Designing a minibinder against 7,8-dihydroneopterin aldolase

The surface this minibinder covers is a loop and the helix that follows it on 7,8-dihydroneopterin aldolase, a folate biosynthesis enzyme, here from Bacteroidota. The loop mixes greasy side chains with polar amides, while the helix presents tyrosines, several small residues and a lysine.

Target sequence: MIKISLHQLKFHAYHGLYEEEKKTGNDFEVNLDAWFEEPADIIRQLNQTINYATLYSLVKKRMSIPEPLLETIAMDIALQSKAQFPVICEINVSVRKVNPPMLNFQGQTEVSFHKKYE

Starting binder, 64 residues: SLLEALYRRIDEVLAEIWRRMAAVRAQGPTEEGRRRIRELDRIEDILLDLSAEAWDAAAEEENQ

Computed backbone of the complex, before any changes:
């Protein structure tokens, strides 16, 4: 199989349940891995692979829409990626809240969603 | 092909934009840095649209 990876994607976004998060936002790191089956011969053409710029656009657009739960974000990104590229047979999406300046929480939180298709 | 060369050029510029955004973020959260990220973010959106269009056109050319 071939793996296409987008790692250490950085966003400032307004996800979360708390009012402070909705007002000031937090820094997030997104990692996406997508697998597809290679063709019979060496890949030499663009139509044989996945457009990573389109994958990045999907991540960026989803991260721009505030969401209470990181689980929803990770699952939405995975769903939209699979819908855009049906050849994807496995995906992993992680969303990490980096250095949250939260009044009631210290540290980082991360959600990972992993799915195998068929 | 010309379309394949075009998408590769756009990809190189995107990589440079990402490097610059990373450098700005490494300097810490400042008002100046926030403004620079917003400017780079707008440019990134344009380049992402162009990259997707160029890639799709090149891939379509390969199918013919």
């Amino acid at each position: 199989m071939i793996k296409i990876s987008l790692h250490q994607l950085k966003f400032h976004a307004y996800h979360g349940l708390y009012e402070e998060e909705k007002k000031t936002g937090n820094d997030f790191e997104v990692n996406l891995d997508a697998w597809f089956e290679e063709p019979a011969d060496i890949i030499r053409q663009l139509n044989q692979t996945i457009n990573y710029a389109t994958l990045y656009s999907l991540v960026k657009k989803r991260m721009s829409i505030p969401e209470p739960l990181l689980e929803t974000i990770a699952m939405d990104i995975a769903l939209q990626s699979k819908a855009q590229f049906p050849v994807i047979c496995e995906i992993n999406v992680s969303v990490r809240k980096v250095n949250p300046p939260m009044l009631n929480f210290q540290g980082q939180t991360e959600v990972s969603f992993h799915k195998k298709y068929e | 092909s010309l379309l394949e060369a075009l998408y590769r050029r756009i990809d190189e510029v995107l990589a440079e934009i990402w490097r610059r955004m990373a450098a700005v973020r490494a300097q810490g959260p400042t008002e100046e840095g926030r403004r620079r990220i917003r400017e780079l973010d707008r440019i990134e959106d344009i380049l992402l649209d162009l990259s997707a269009e160029a890639w799709d056109a090149a891939a379509e050319e390969e199918n013919q």

All structures and outcomes described here are computed predictions, and none has been checked by experiment.

At the start, the binder's second helix lies along this surface. At one end, its Asp41, Glu44 and Asp45 form salt bridges with target Lys60. In the middle, binder Leu48 rests on target Ala53 and Tyr56, with Trp18 reaching over from the binder's first helix. At the other end, binder Trp55, Ala59, Glu62 and Asn63 meet the target loop, Gln45 to Asn51. Each trial changes the current lead, the best design so far, and is compared with it.

1. W55Y is predicted to be harmless, leaving the ranking about the same. The binder's tryptophan lies against Leu46, Thr49, Ile50 and Asn51 of the target loop. Tyrosine still covers Leu46 and Asn51, and it hydrogen bonds to the backbone of Leu46 and Thr49. Those bonds may make up for the smaller ring. With nothing gained overall, the starting design remains the current lead.

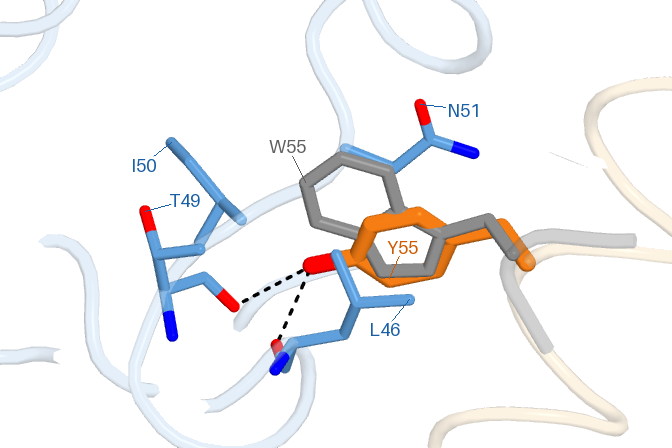
W55Y, with the old side chain in gray, the new one in orange, and target Leu46, Thr49, Ile50 and Asn51 in blue. Dashes in these pictures mark polar contacts in a single prediction; some don't hold up in repeat predictions, and the text doesn't count them.

2. E4P ranks level with the current lead. Glu4, early in the binder's first helix, only grazes target Leu46, and proline makes no lasting contact. Binder Ala59 also loses its contact with Leu46. Proline usually disrupts helices, but is probably tolerated this close to the start of one. It is not kept.

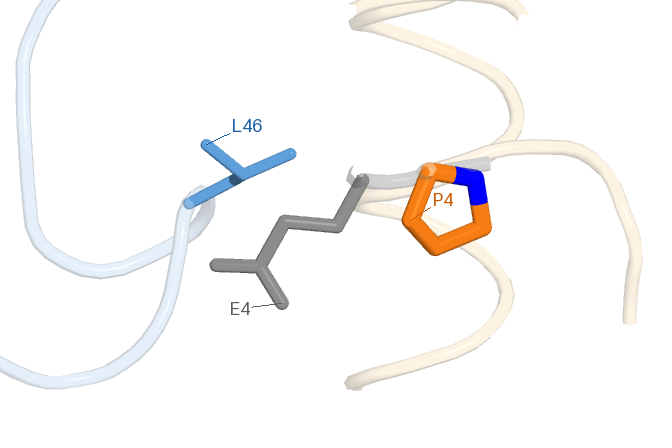
E4P beside target Leu46.

3. D45E makes little difference to predicted binding. Binder Asp45 forms a salt bridge with target Lys60, whereas the longer glutamate simply leans against it. Elsewhere, binder Glu62 gains a hydrogen bond to target Asn47. The neighbouring acids may be enough to satisfy the lysine, and the current lead stays as it is.

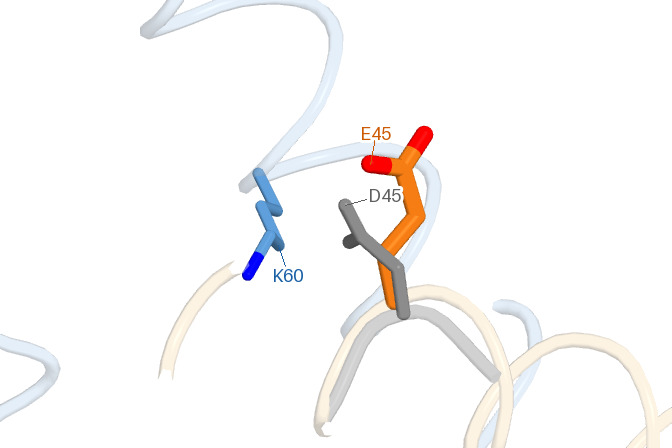
D45E with target Lys60.

4. With N63Y, the design comes out neither ahead nor behind. Asn63, near the binder's C terminus, touches and hydrogen bonds to target Asn47, while tyrosine hardly reaches it. This suggests that the bond is worth little, as is common at exposed helix ends. The substitution is set aside.

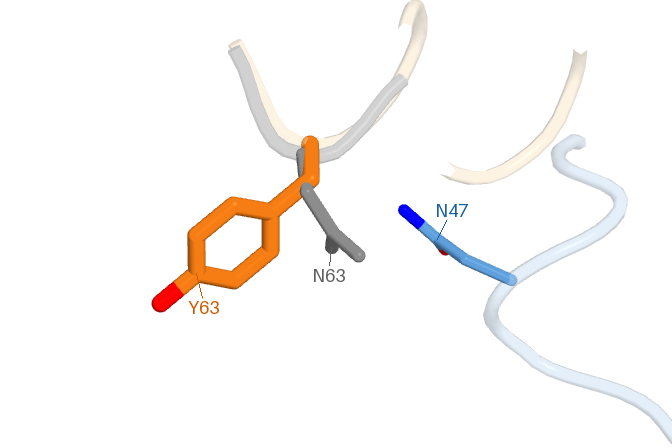
N63Y with target Asn47.

5. A52L is predicted to be harmless but no help. Ala52, on the binder's second helix, only brushes target Asn51 and Thr54, and leucine is long enough to settle against Thr54. Binder Tyr7 gains a hydrogen bond to target Asn51, while binder Ala59 slips off target Leu46. Gains and losses may cancel, and alanine stays.

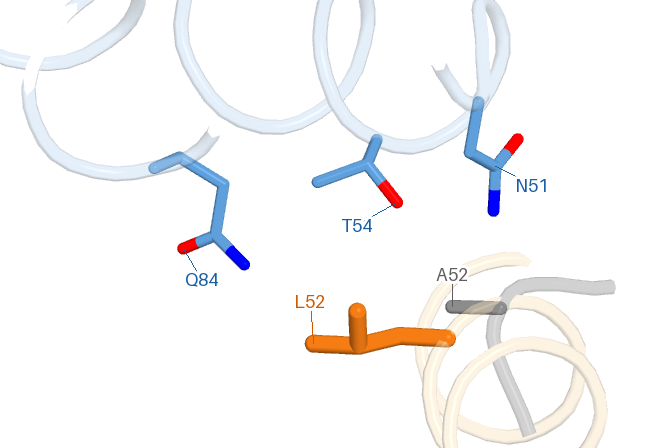
A52L among target Asn51, Thr54 and Gln84.

6. W55V/D56S is predicted to bind worse. Beforehand, binder Trp55 covers much of the target loop and binder Asp56 just skims target Asn51. Afterwards the binder cannot be placed reliably, so there are no new contacts to read. Losing the large ring is the likelier cause, though the substitutions are not tested separately. Both are dropped.

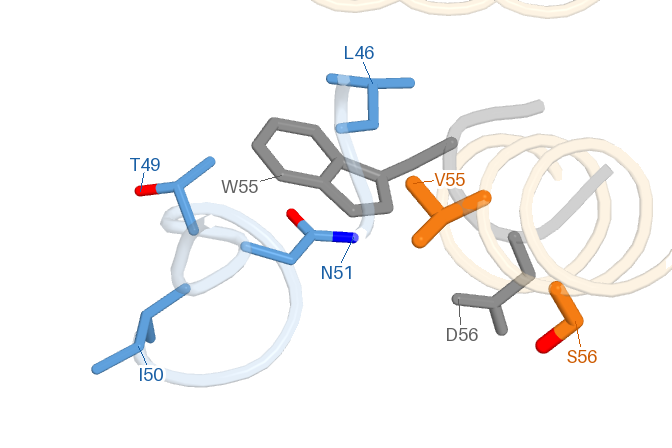
W55V/D56S with target Leu46, Thr49, Ile50 and Asn51.

7. A22E/S51N comes out far ahead in the prediction. Position 22, on the binder's first helix, has no stable contact with the target as either residue. On the second helix, Ser51 only grazes target Asn51 and Ala53, whereas the new asparagine hydrogen bonds to target Asn51. An amide reaches farther than a serine hydroxyl and can both donate and accept, which suits pairing with another amide. That is a plausible source of the gain, but a contribution from binder Glu22 cannot be excluded. The design with both substitutions becomes the current lead.

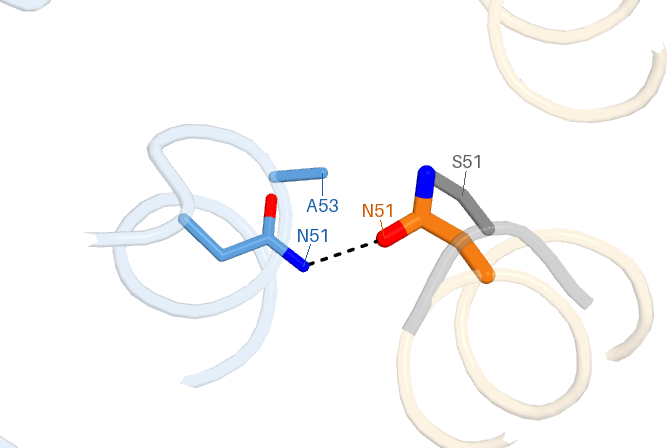
S51N with target Asn51 and Ala53.

8. W55T/E62S ranks far lower. At binder position 55, threonine gives up the tryptophan's broad cover of the loop and scarcely meets target Asn51 and Thr54. Binder Glu62 lies against target Gln45, Leu46 and Asn47 and hydrogen bonds to the loop backbone, and serine keeps none of this. The binder shifts, gaining contacts with target Tyr52 and Thr54 as its Ala59 and Asn63 lose theirs with the loop. Either substitution could be responsible, and neither is kept.

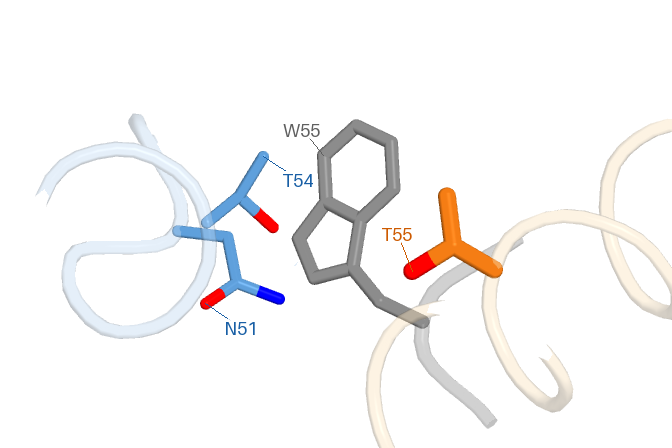
W55T near target Asn51 and Thr54, with the old binder laid onto the new pose.

9. R9M/E44L leaves the ranking essentially unchanged. Binder position 9 has no lasting target contact before or after. At binder position 44, leucine still rests on target Tyr56 and Lys60 but loses glutamate's hydrogen bond to the former and salt bridge to the latter. The backbone hydrogen bond between binder Asp41 and target Lys60 also goes. Nonpolar contact with the ring and the lysine's carbon chain may compensate. The pair is not carried forward.

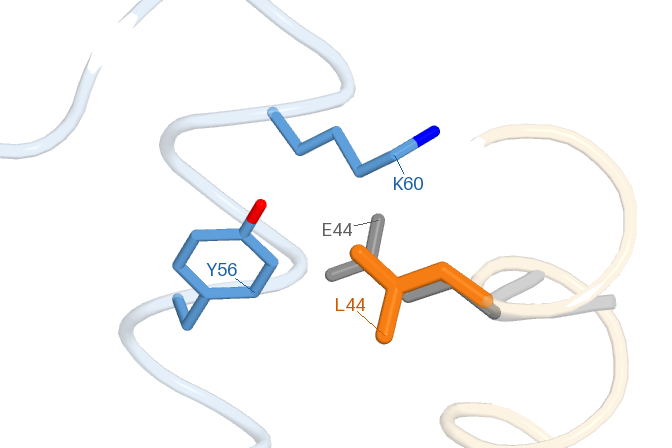
E44L with target Tyr56 and Lys60.

10. Y7F is predicted to weaken binding. Either ring, projecting from the binder's first helix, sits against target Leu46, and the only chemical difference is a hydroxyl. Farther along, binder Trp18 loses touch with target Tyr52. The local contacts do not explain the drop, and tyrosine stays.

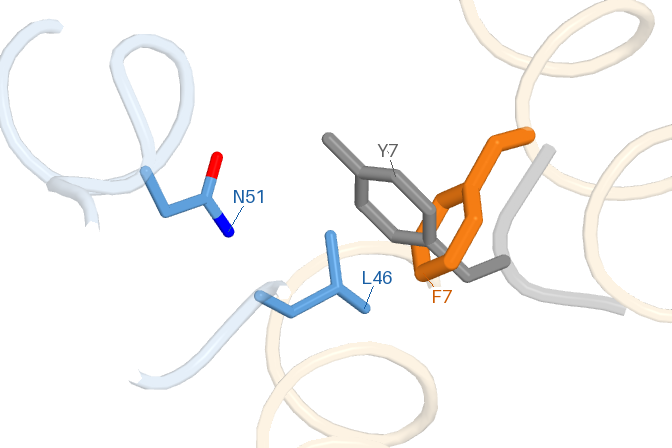
Y7F with target Leu46 and Asn51.

11. L48K is predicted to be very harmful. Binder Leu48 sits at the centre of the interface, against target Ala53, Tyr56 and Ser57. With lysine there, the prediction finds no dependable arrangement for the complex. Burying a charge on this uncharged patch is probably costly, and the positive target Lys60 nearby may add repulsion. Leucine is retained.

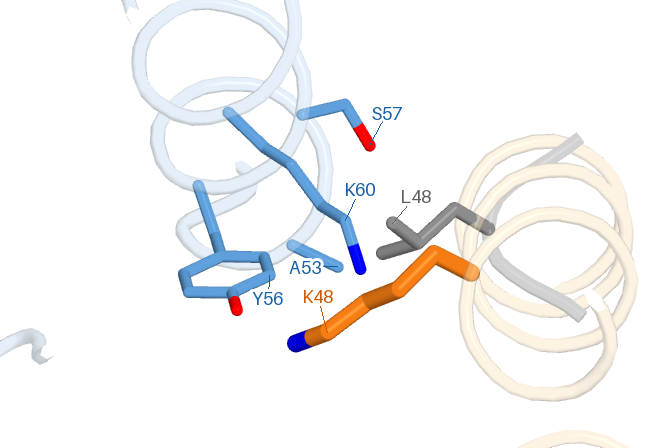
L48K among target Ala53, Tyr56, Ser57 and Lys60.

12. L14V/A52V comes out behind in the prediction. Binder position 14 makes no stable target contact either way, while the new Val52 presses on target Ala53 and Thr54. Binder Asn51 now touches target Ala53 and loses its hydrogen bond to target Asn51. Binder Leu48 and Trp18 lose contact with target Ala53 and Tyr52, respectively. A branched valine may crowd the interface, or shortening Leu14 may disturb the binder's own fold. Both substitutions are discarded.

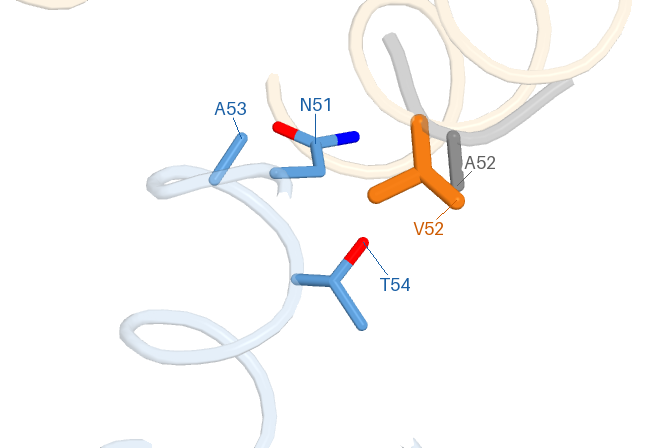
A52V with target Asn51, Ala53 and Thr54.

13. With W55N, the design is predicted to bind far worse. Asparagine hydrogen bonds to target Thr54 but leaves the loop contacts of binder Trp55 unmade. Binder Ala59 also comes away from target Leu46 and Asn47. New contacts on the target helix, including binder Asp11 against Tyr52, apparently cannot replace a broad ring on the loop. The current lead stands.

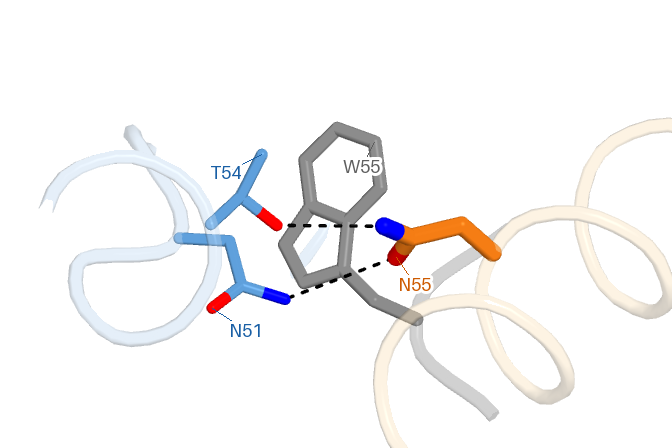
W55N near target Asn51 and Thr54, with the old binder overlaid on the new pose.

14. W55E ranks far lower than the current lead. Glutamate touches and hydrogen bonds to target Thr54 instead of covering the loop, and binder Ala59 again loses target Leu46 and Asn47. Of the replacements tried for binder Trp55, only tyrosine holds level, which suggests that the loop needs an aromatic face. Tryptophan stays.

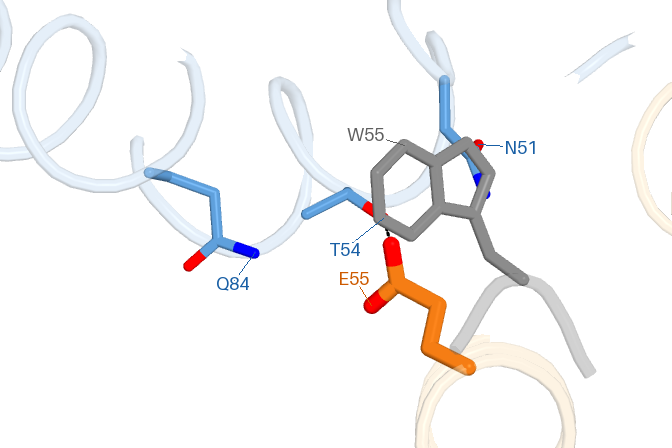
W55E near target Asn51, Thr54 and Gln84, with the old binder laid onto the new pose.

15. E44M is predicted to be harmful. Methionine stays against target Tyr56 but loses the hydrogen bond to it and all of glutamate's contact with target Lys60. Binder Trp18 parts from target Tyr52, and binder Asp41 loses its backbone hydrogen bond with Lys60. Leucine, alongside R9M, gives up the same polar bonds without penalty, so the lost packing on Lys60 or Tyr52 is a likelier explanation. Glutamate is retained.

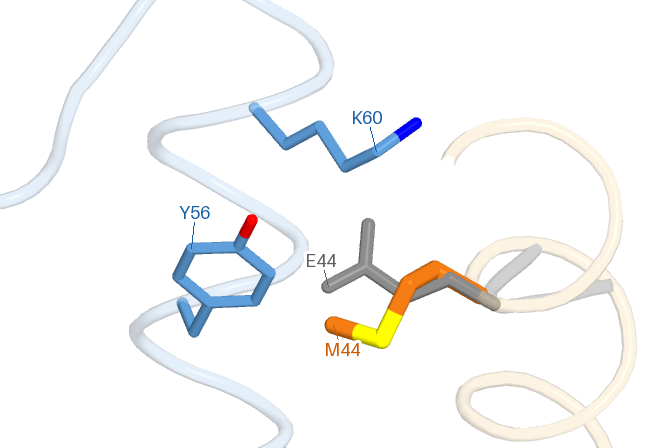
E44M with target Tyr56 and Lys60.

16. A59V is predicted to strengthen binding. Near the end of the binder's second helix, alanine and valine both rest on target Leu46 and Asn47. The partners are unchanged, so valine's extra methyl groups presumably fill the space against the greasy leucine more fully. This design becomes the current lead.

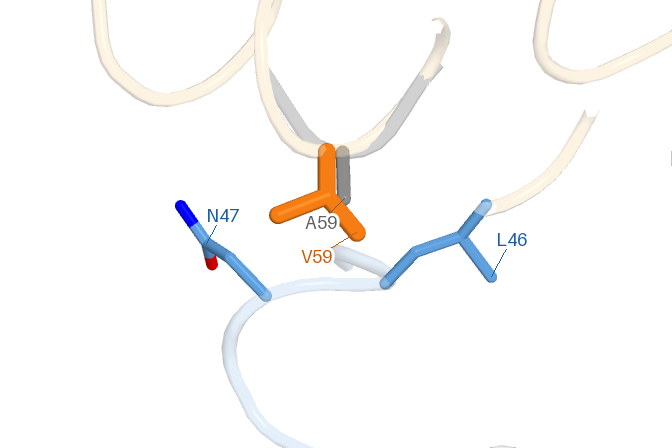
A59V with target Leu46 and Asn47.

17. With A52Q, the design ranks higher. Where binder Ala52 only skims target Asn51 and Thr54, glutamine reaches out and hydrogen bonds to Thr54. Binder Tyr7 also gains a hydrogen bond to target Asn51. That bond appears with A52L too, on an earlier lead and without benefit, so giving the threonine a polar partner seems the better explanation. Gln52 joins the current lead.

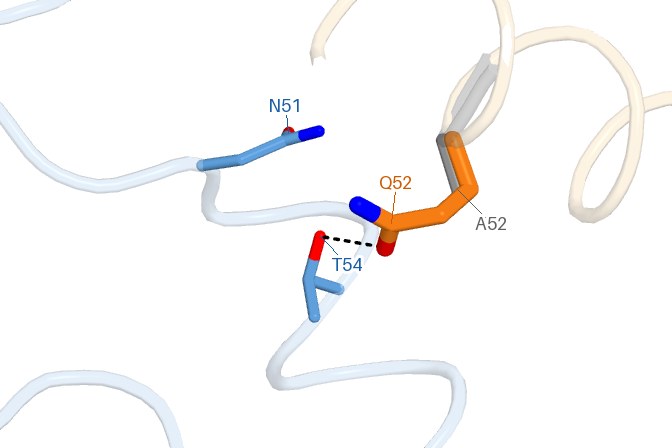
A52Q with target Asn51 and Thr54.

18. Y7T/D45W comes out far behind in the prediction. Threonine loses both binder Tyr7's contact with target Leu46 and its hydrogen bond to target Asn51. Tryptophan at binder position 45 trades the salt bridge with target Lys60 for packing against Lys60 and Lys61, and binder Asp41 loses its backbone hydrogen bond there. Both ends of the interface change at once, so the cost cannot be apportioned. Neither substitution is kept.

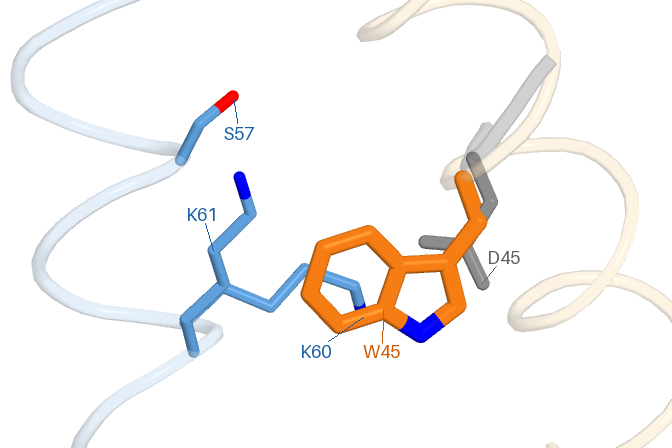
D45W with target Ser57, Lys60 and Lys61.

19. I46R is predicted to bind worse. Neither side chain at this position on the binder's second helix makes lasting contact with the target. Elsewhere, binder Gln52 settles against target Thr54, while binder Asp11 and Glu44 lose packing on target Tyr52 and Lys60, respectively. The effect looks indirect, perhaps through the way the binder's helices fit together. Isoleucine stays.

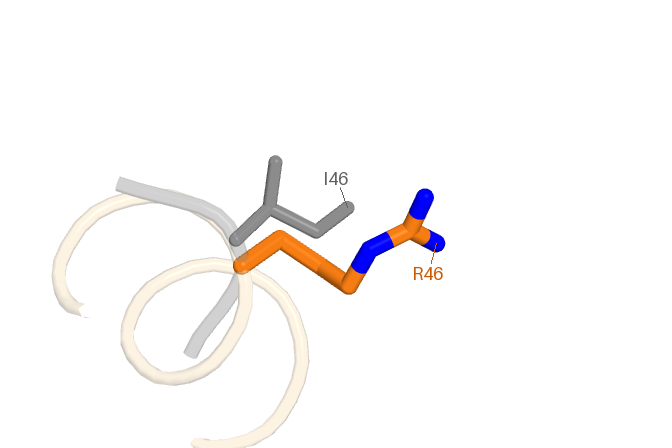
I46R, with no target residue close enough to be drawn.

The best design overall is the one from trial 17, carrying A22E/S51N/A52Q/A59V. It ranks far higher than the start, and its interface is predicted with confidence.

Final sequence: SLLEALYRRIDEVLAEIWRRMEAVRAQGPTEEGRRRIRELDRIEDILLDLNQEAWDAAVEEENQ

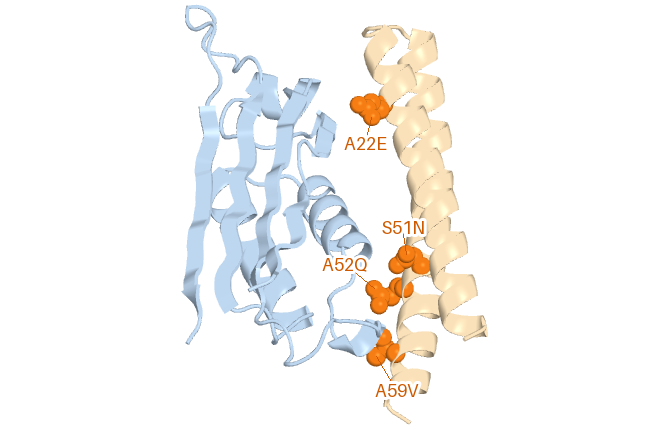
The final complex, with the target in pale blue, the binder in pale orange, and side chains that differ from the start as orange spheres.

For this target, the predictions favor nonpolar anchors with polar partners around them. Binder position 55 needs an aromatic ring against the target loop, either tryptophan or, on the starting design, tyrosine. Position 48 suits a hydrophobic leucine over target Ala53, Tyr56 and Ser57. Between these anchors, amides are favored: glutamine at 52 for target Thr54, and asparagine at 51 for target Asn51, although that asparagine is tested only together with binder Glu22.

Against target Leu46, the predictions prefer valine to alanine at binder position 59 and tyrosine to phenylalanine at 7, with binder Glu62 holding the adjacent loop backbone. Along the target helix, binder Asp11 and Trp18 meet Tyr52, and acids at binder positions 41, 44 and 45 surround Lys60. Not every salt bridge there appears necessary, but position 44 fares best with a side chain that lies against both Tyr56 and Lys60.

The changes to avoid, going by the predictions, are a small or polar non-aromatic residue at binder position 55, lysine at 48 and methionine at 44. Positions that never touch the target deserve care as well, since arginine in place of binder Ile46 is enough to weaken predicted binding.